The site considered here, on a YdhG-like domain-containing protein from Alphaproteobacteria, posed a problem of mixed chemistry. Its strands offered small hydrophobic side chains, while the surrounding loops carried a tryptophan and several arginines. A binder had to cover nonpolar surface without leaving nearby charges stripped of water and unpaired. All structures and binding outcomes below were computed, and none was measured in an assay.

Target sequence: MSDVQAYLDALPSVTRDSIDALRSIVKAAGPDLHESIKWNAPSFALDCEDRITLGVERKGGVRAVLHRGSKRVEDHFTFDDPDGLAKWPSPDRGVLIFADASAVNANRQSLKILFTRWLEATH

Starting nanobody (VHH): QVQLQESGGGLVQAGGSLRLSCAASGRNVFNYTIGWFRQAPGKEREFVATIEAFSVTTYYTDSVKGRFTISRDNAKNTVYLQMNSLKPDDTAVYYCAATDDFYEKGTKPSDFDYWGQGTQVTVSS

Predicted complex (target, then binder):
């Protein structure tokens, strides 16, 4: 049993379905990503640098965090989120929150486009 | 969910240095905006430094800028506050705090949900 499967098996079913929905979209957006459990949740790395990390919200729901990892990067990075799918506390850190799998799936195509563009922009 | 324990406080002469540690358990510190706050007797708890969740971005209050450095070691699940060129005015109980609400800048005590017990720093003249 992989560490990701063990993580999933430990979740309540509603939360598991929501996390699995997000995982499905991320995998479709980046087939070369390496998935592992980092920082207590599924995390997806491109070229050994984590770019998308999932999570469970304390108040219910699930999240995806778009980020550029734990190493300092000095540049003038910008990224456009035209559909406003995420909140952006900084130009290279986006937070998406969904109540359940239905909310995730209602945005499936837009999320796949966003994640694809994110992975391309941070490659 | 996260539990925090500060260490590294003590007595030091003005001009000296200390490194405070904030050891976390339960969840990894990368998930949290982590802040250091301090409270001198009879005063309000005040912001010192913060390091943002899922980021390397840091903020400092003006009186410590250039002297204090906040850092994070995800592998050790620990956040540090390196304090150089200490002054008597730096004397306080120092608290480590955490929040998983990424939308707050993390510069006010009310932004934080989880707190350590504090460690005393005393700077003698």
């Amino acid at each position: 049993m992989s560490d990701v499967q063990a993580y999933l098996d430990a979740l309540p079913s509603v939360t598991r379905d929501s996390i699995d929905a997000l995982r499905s979209i991320v995998k479709a957006a980046g087939p070369d990503l390496h998935e592992s459990i980092k920082w207590n949740a599924p995390s997806f790395a491109l070229d050994c640098e984590d770019r998308i990390t999932l999570g469970v919200e304390r108040k219910g729901g699930v999240r995806a965090v778009l980020h550029r990892g734990s190493k300092r990067v000095e540049d003038h990075f910008t990224f456009d989120d035209p559909d406003g799918l995420a909140k952006w506390p900084s130009p290279d850190r986006g937070v998406l929150i969904f109540a359940d799998a239905s909310a995730v799936n209602a945005n499936r195509q837009s999320l796949k486009i966003l994640f694809t563009r994110w992975l391309e922009a941070t490659h | 969910q996260v539990q925090l324990q500060e260490s590294g406080g003590g007595l030091v002469q003005a001009g000296g240095s200390l490194r405070l540690s904030c050891a976390a358990s339960g969840r990894n510190v990368f998930n949290y905006t982590i802040g250091w706050f301090r409270q001198a007797p009879g005063k309000e708890r005040e912001f010192v430094a913060t390091i943002e969740a899922f980021s390397v971005t840091t903020y400092y209050t003006d009186s410590v800028k250039g002297r204090f450095t906040i850092s994070r070691d995800n592998a050790k699940n620990t956040v540090y506050l390196q304090m150089n060129s200490l002054k008597p005015d730096d004397t306080a109980v120092y608290y480590c705090a955490a929040t998983d609400d990424f939308y707050e800048k993390g510069t006010k005590p009310s932004d934080f949900d989880y707190w350590g017990q504090g460690t005393q720093v005393t700077v003698s003249s």

Residues are numbered sequentially along each chain, not by an antibody scheme. Initially, the binder's CDR1 lay against target W39 and N40, CDR2 reached target V65, H67 and R93, and CDR3 met target R58 and V95. Each mutant was made from, and compared with, the best design so far, called the template. Edits always refer to the binder.

## Mutant 1: CDR1 and CDR3

F30D/Y103W left predicted affinity essentially unchanged, and the starting design remained the template. The binder adopted a different pose: position 30 exchanged packing on target W39 and S70 for a salt bridge with R93, while position 103 moved from target K87, V95 and I97 to I37 and N40. The tie therefore said little about either position in the original pose.

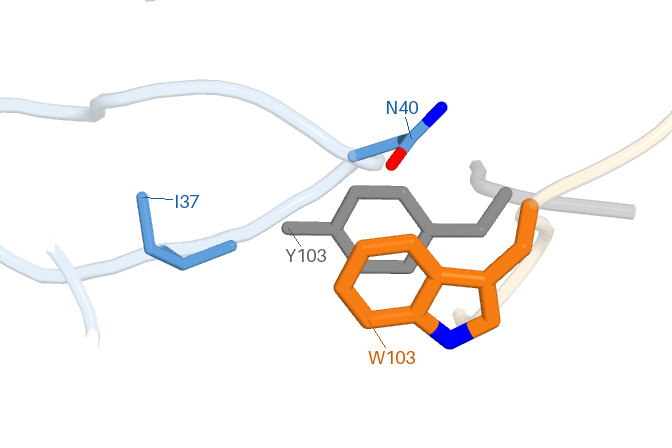
Y103W near target I37 and N40, with the old binder laid onto the new pose (old side chain gray, new orange, target residues blue). The close-ups each come from a single predicted structure, whose polar contacts are dashed; the text counts only contacts that most of the models share.

## Mutant 2: CDR1 and CDR3

T33D/F102L/Y103T increased predicted affinity and became the template. Where threonine had lacked a steady partner, binder D33 formed a salt bridge with target R93, while binder E52 lost its own. L102 left target R63 and V95 to pack against R93 and hydrogen-bond to it through the backbone; the smaller T103 retained target K87 and V95. Better engagement of R93 was a plausible cause, although no edit was isolated.

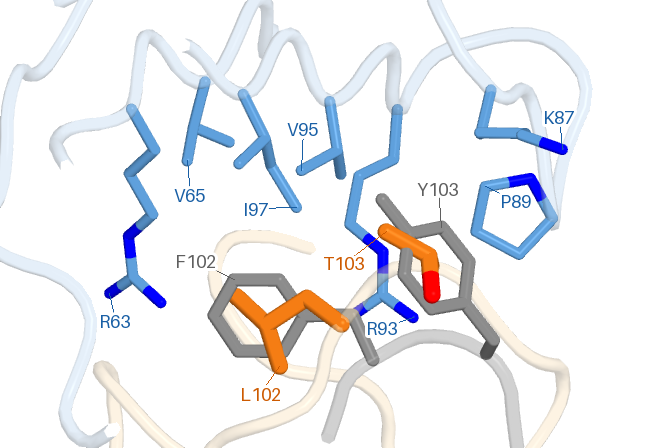
F102L/Y103T with target R63, K87, R93, V95 and I97.

## Mutant 3: CDR2 and CDR3

Predicted affinity increased with E52L/G106K, which was carried forward. Binder E52 had contacted target S90 and R93; leucine instead packed against P89, and binder S55 gained a hydrogen bond to target D92. Position 106 had no steady contact before or after. The nonpolar proline ring probably suited leucine, though an indirect contribution from the lysine remained possible.

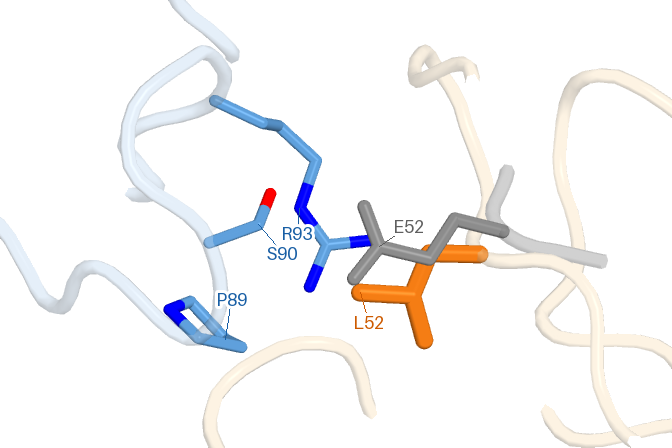
E52L with target P89, S90 and R93.

## Mutant 4: CDR1 and CDR2

F30L/L52G caused a large decrease in predicted affinity. Binder L30 still reached target W39 and S70, but G52 gave up target P89 and only grazed R93. Removing the side chain may have left a gap and loosened CDR2.

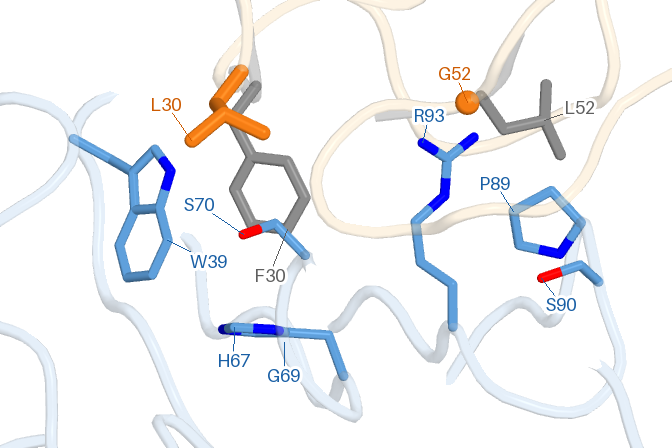
F30L/L52G with target W39, S70, P89 and R93.

## Mutant 5: CDR2 and CDR3

With V56N/L102Y, predicted affinity decreased sharply. Binder N56 kept target R72 but lost E74. Y102 added contacts with target R63 and V65, yet binder D100 lost its backbone hydrogen bond to R63, suggesting that the ring competed with an existing interaction.

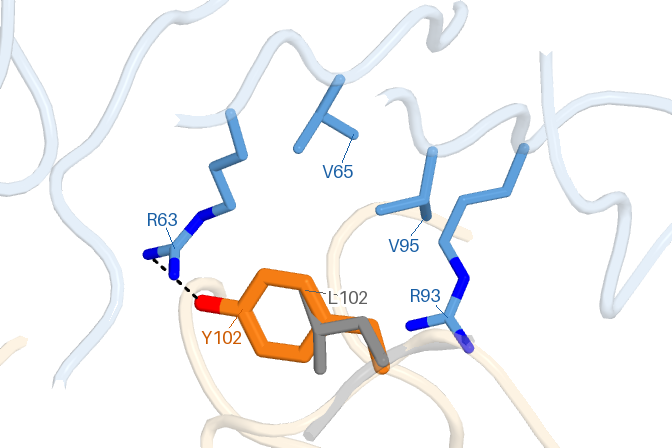
L102Y with target R63, V65 and R93.

## Mutant 6: CDR1 and CDR3

N31F/D100G decreased predicted affinity. Binder F31 still packed on target W39 but lacked the asparagine's hydrogen bonds to W39 and N40. G100 preserved the backbone bond to target R63 while forfeiting the salt bridge with R58. Either loss could have mattered.

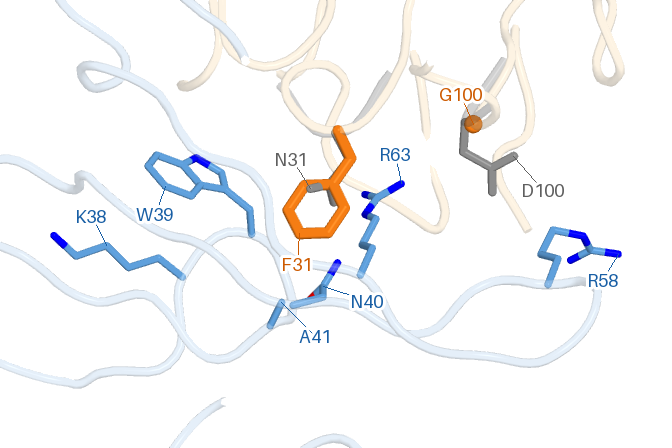
N31F/D100G with target W39, N40, R58 and R63.

## Mutant 7: CDR1 and CDR3

Predicted affinity decreased steeply for F30L/L102F. Binder L30 held target W39 but not S70, and neighbouring CDR1 contacts were lost. The restored F102 packed on target R63 and R93 without leucine's backbone hydrogen bond, hinting again that a ring fitted poorly here.

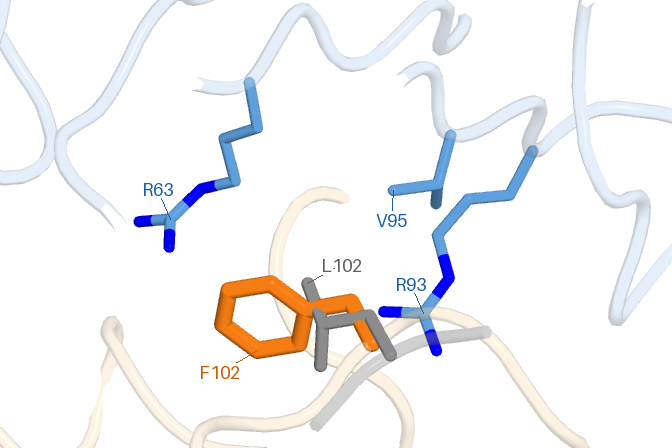
L102F with target R63, R93 and V95.

## Mutant 8: CDR1 and CDR2

F30Q/F54E greatly decreased predicted affinity. The pose shifted, and binder Q30 retained only target W39. F54 had spanned target W39, T53, V65, H67 and R93; glutamate kept W39 and formed a salt bridge with R63. The new charge pair apparently could not replace the aromatic packing.

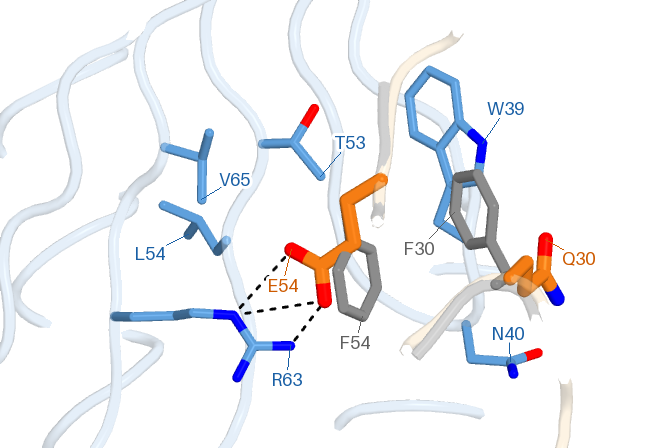
F30Q/F54E near target W39, T53, R63 and V65, with the old binder laid onto the new pose.

## Mutant 9: CDR1

A decrease in predicted affinity followed N28K/D33Q. Binder K28 stayed on target W39 and added a backbone hydrogen bond to N40, but the neutral Q33 had no steady contact. Losing the salt bridge with target R93 was the likelier cost.

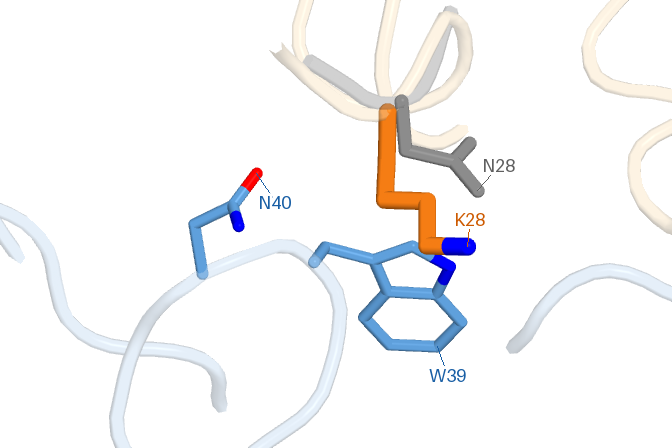
N28K with target W39 and N40.

## Mutant 10: CDR1 and CDR2

N31G/V56P increased predicted affinity and supplied the next template. Binder G31 barely reached the target, surrendering the hydrogen bonds to W39 and N40, which thus appeared dispensable. P56 added target V73 to valine's contacts with R72 and E74, and binder F30 gained target G69. Proline may have stiffened CDR2 while glycine let CDR1 settle, but their contributions were not separated.

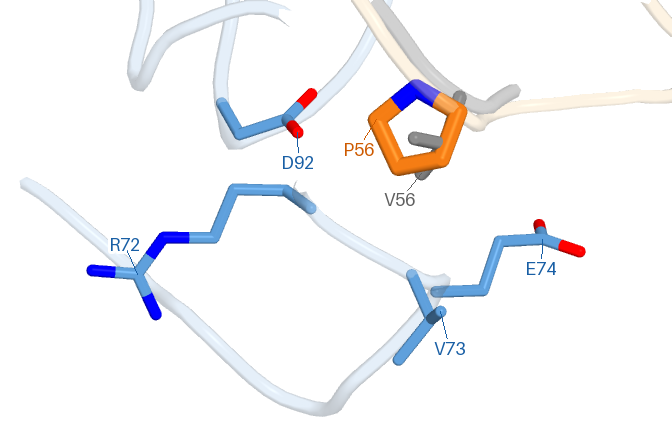
V56P with target R72, V73 and E74.

## Mutant 11: CDR2 and CDR3

For F54T/T103E, predicted affinity decreased substantially. Binder T54 retained only target H67 from the phenylalanine's broad footprint. E103 formed a salt bridge with target K87 but lost V95. As in mutant 8, an added charge pair seemed poor compensation for lost nonpolar contact.

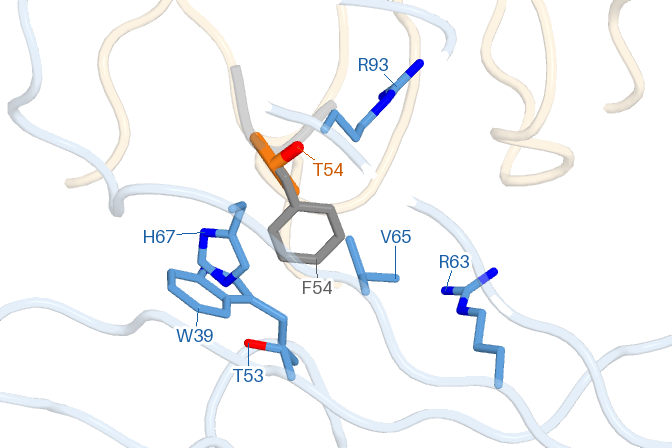
F54T with target W39, T53, V65, H67 and R93.

## Mutant 12: CDR1 and CDR2

D33T/P56F brought a decrease in predicted affinity. Binder T33 only brushed target R93, in place of the salt bridge, and F56 moved from target V73 and E74 toward S70 and K71, keeping R72. Together with mutant 9, this suggested that position 33 benefited from a negative charge.

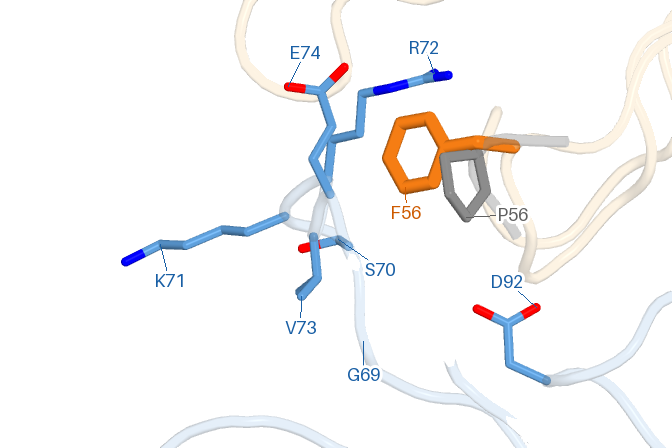
P56F with the target loop from G69 to E74.

## Mutant 13: CDR1 and CDR2

Predicted affinity decreased markedly with R27N/F30R/S55R. Binder N27 and R30 largely withdrew from target N40 and W39, respectively. R55 replaced serine's hydrogen bond to target D92 with a salt bridge and reached G69 and V73, but approached the like-charged R68. Repulsion and the weakened CDR1 contacts probably outweighed these additions.

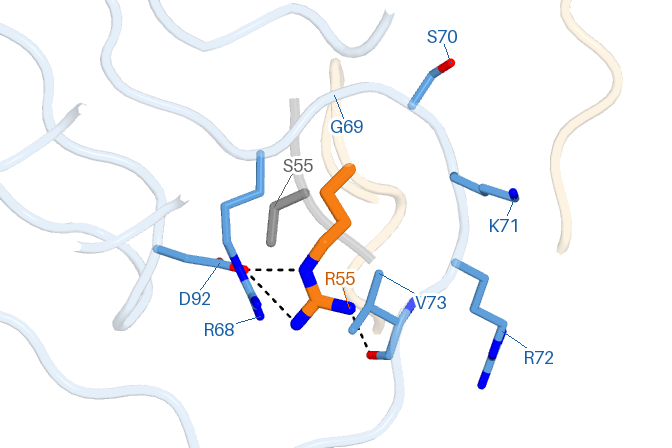
S55R with target R68, G69, V73 and D92.

## Mutant 14: all three CDRs

N28A/S55V/D100H produced a large decrease in predicted affinity. Binder A28 scarcely met target W39, and V55 packed on target D92 and R93 without serine's hydrogen bond. H100 engaged target R63 but abandoned the R58 salt bridge, a loss shared with mutant 6.

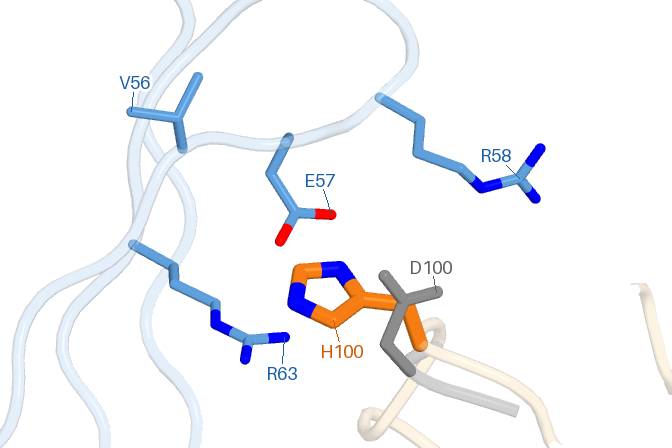
D100H with target R58 and R63.

## Mutant 15: CDR2 and CDR3

Under L52E/T103L, predicted affinity decreased considerably. Binder E52 traded target P89 for a hydrogen bond to S90 and a salt bridge with R93, while L103 kept threonine's partners, target K87, V95 and I97. Read alongside mutants 3 and 4, this suggested that position 52 favored nonpolar packing on P89.

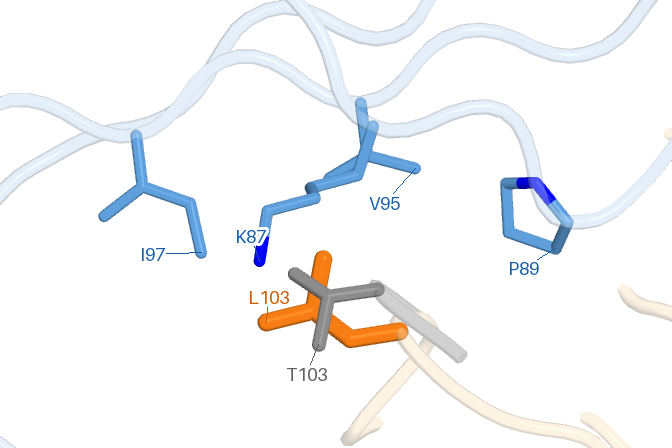
T103L with target K87, V95 and I97.

## Mutant 16: CDR1

N28V/F30I strongly decreased predicted affinity. Both new side chains still packed on target W39, although binder I30 lost target G69 and some CDR2 contacts disappeared. These modest changes did not fully explain the size of the effect; a flat ring may have fitted position 30 better than a branched chain.

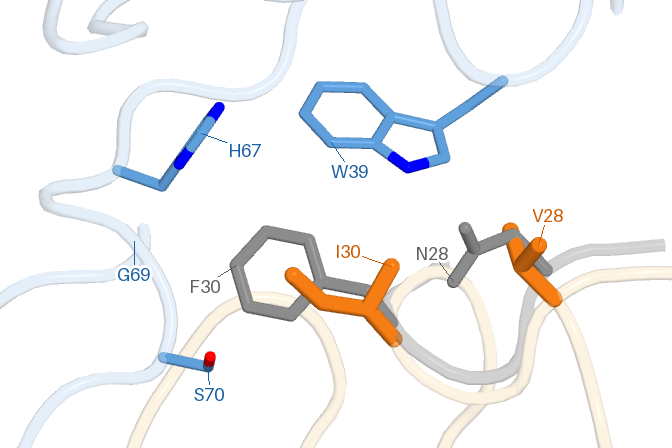
N28V/F30I with target W39, G69 and S70.

## Mutant 17: all three CDRs

Predicted affinity decreased heavily with R27L/P56T/L102S. Binder L27 lost target N40, and T56 kept only a marginal contact with target R72. S102 added a hydrogen bond to target R93 but no longer packed on R63. With contacts lost in every CDR, the cost could not be assigned to one edit.

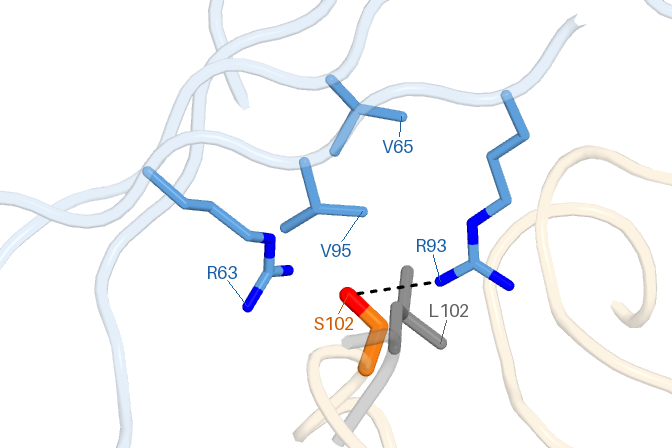
L102S with target R63, V65 and R93.

## The resulting design and the site's preferences

Mutant 10 was the best design overall, carrying N31G/T33D/E52L/V56P/F102L/Y103T/G106K. Its interface was modelled with confidence, and its predicted affinity was far higher than that of the starting nanobody.

Final sequence: QVQLQESGGGLVQAGGSLRLSCAASGRNVFGYDIGWFRQAPGKEREFVATILAFSPTTYYTDSVKGRFTISRDNAKNTVYLQMNSLKPDDTAVYYCAATDDLTEKKTKPSDFDYWGQGTQVTVSS

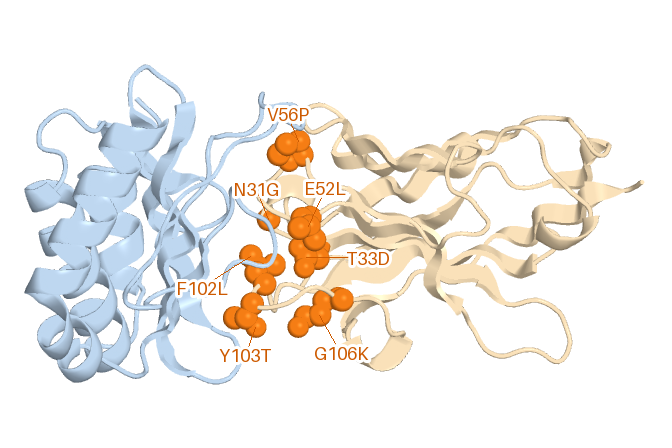
The whole final complex, with the target pale blue, the binder pale orange and side chains differing from the start as orange spheres.

Because edits always came in groups, the preferences at individual positions remained inferences. The predictions favored aromatic rings at binder position 30, against target W39, G69 and S70, and at 54, across target W39, T53, V65 and H67. Around these, they favored compact side chains: leucine at 52 on target P89, proline at 56 on target R72 to E74, leucine at 102 beside target R63, and threonine at 103 over target V95 and I97. Charge was useful at particular places, with binder D33 pairing with target R93, and binder D100 and D113 with target R58. Binder R27 and S55 supplied hydrogen bonds to target N40 and D92, respectively.

In this pose, the predictions argued against replacing either phenylalanine, removing the acids at 33 or 100, placing rings at 56 or 102, bringing a positive charge near target R68, or giving up nonpolar packing merely to gain another salt bridge.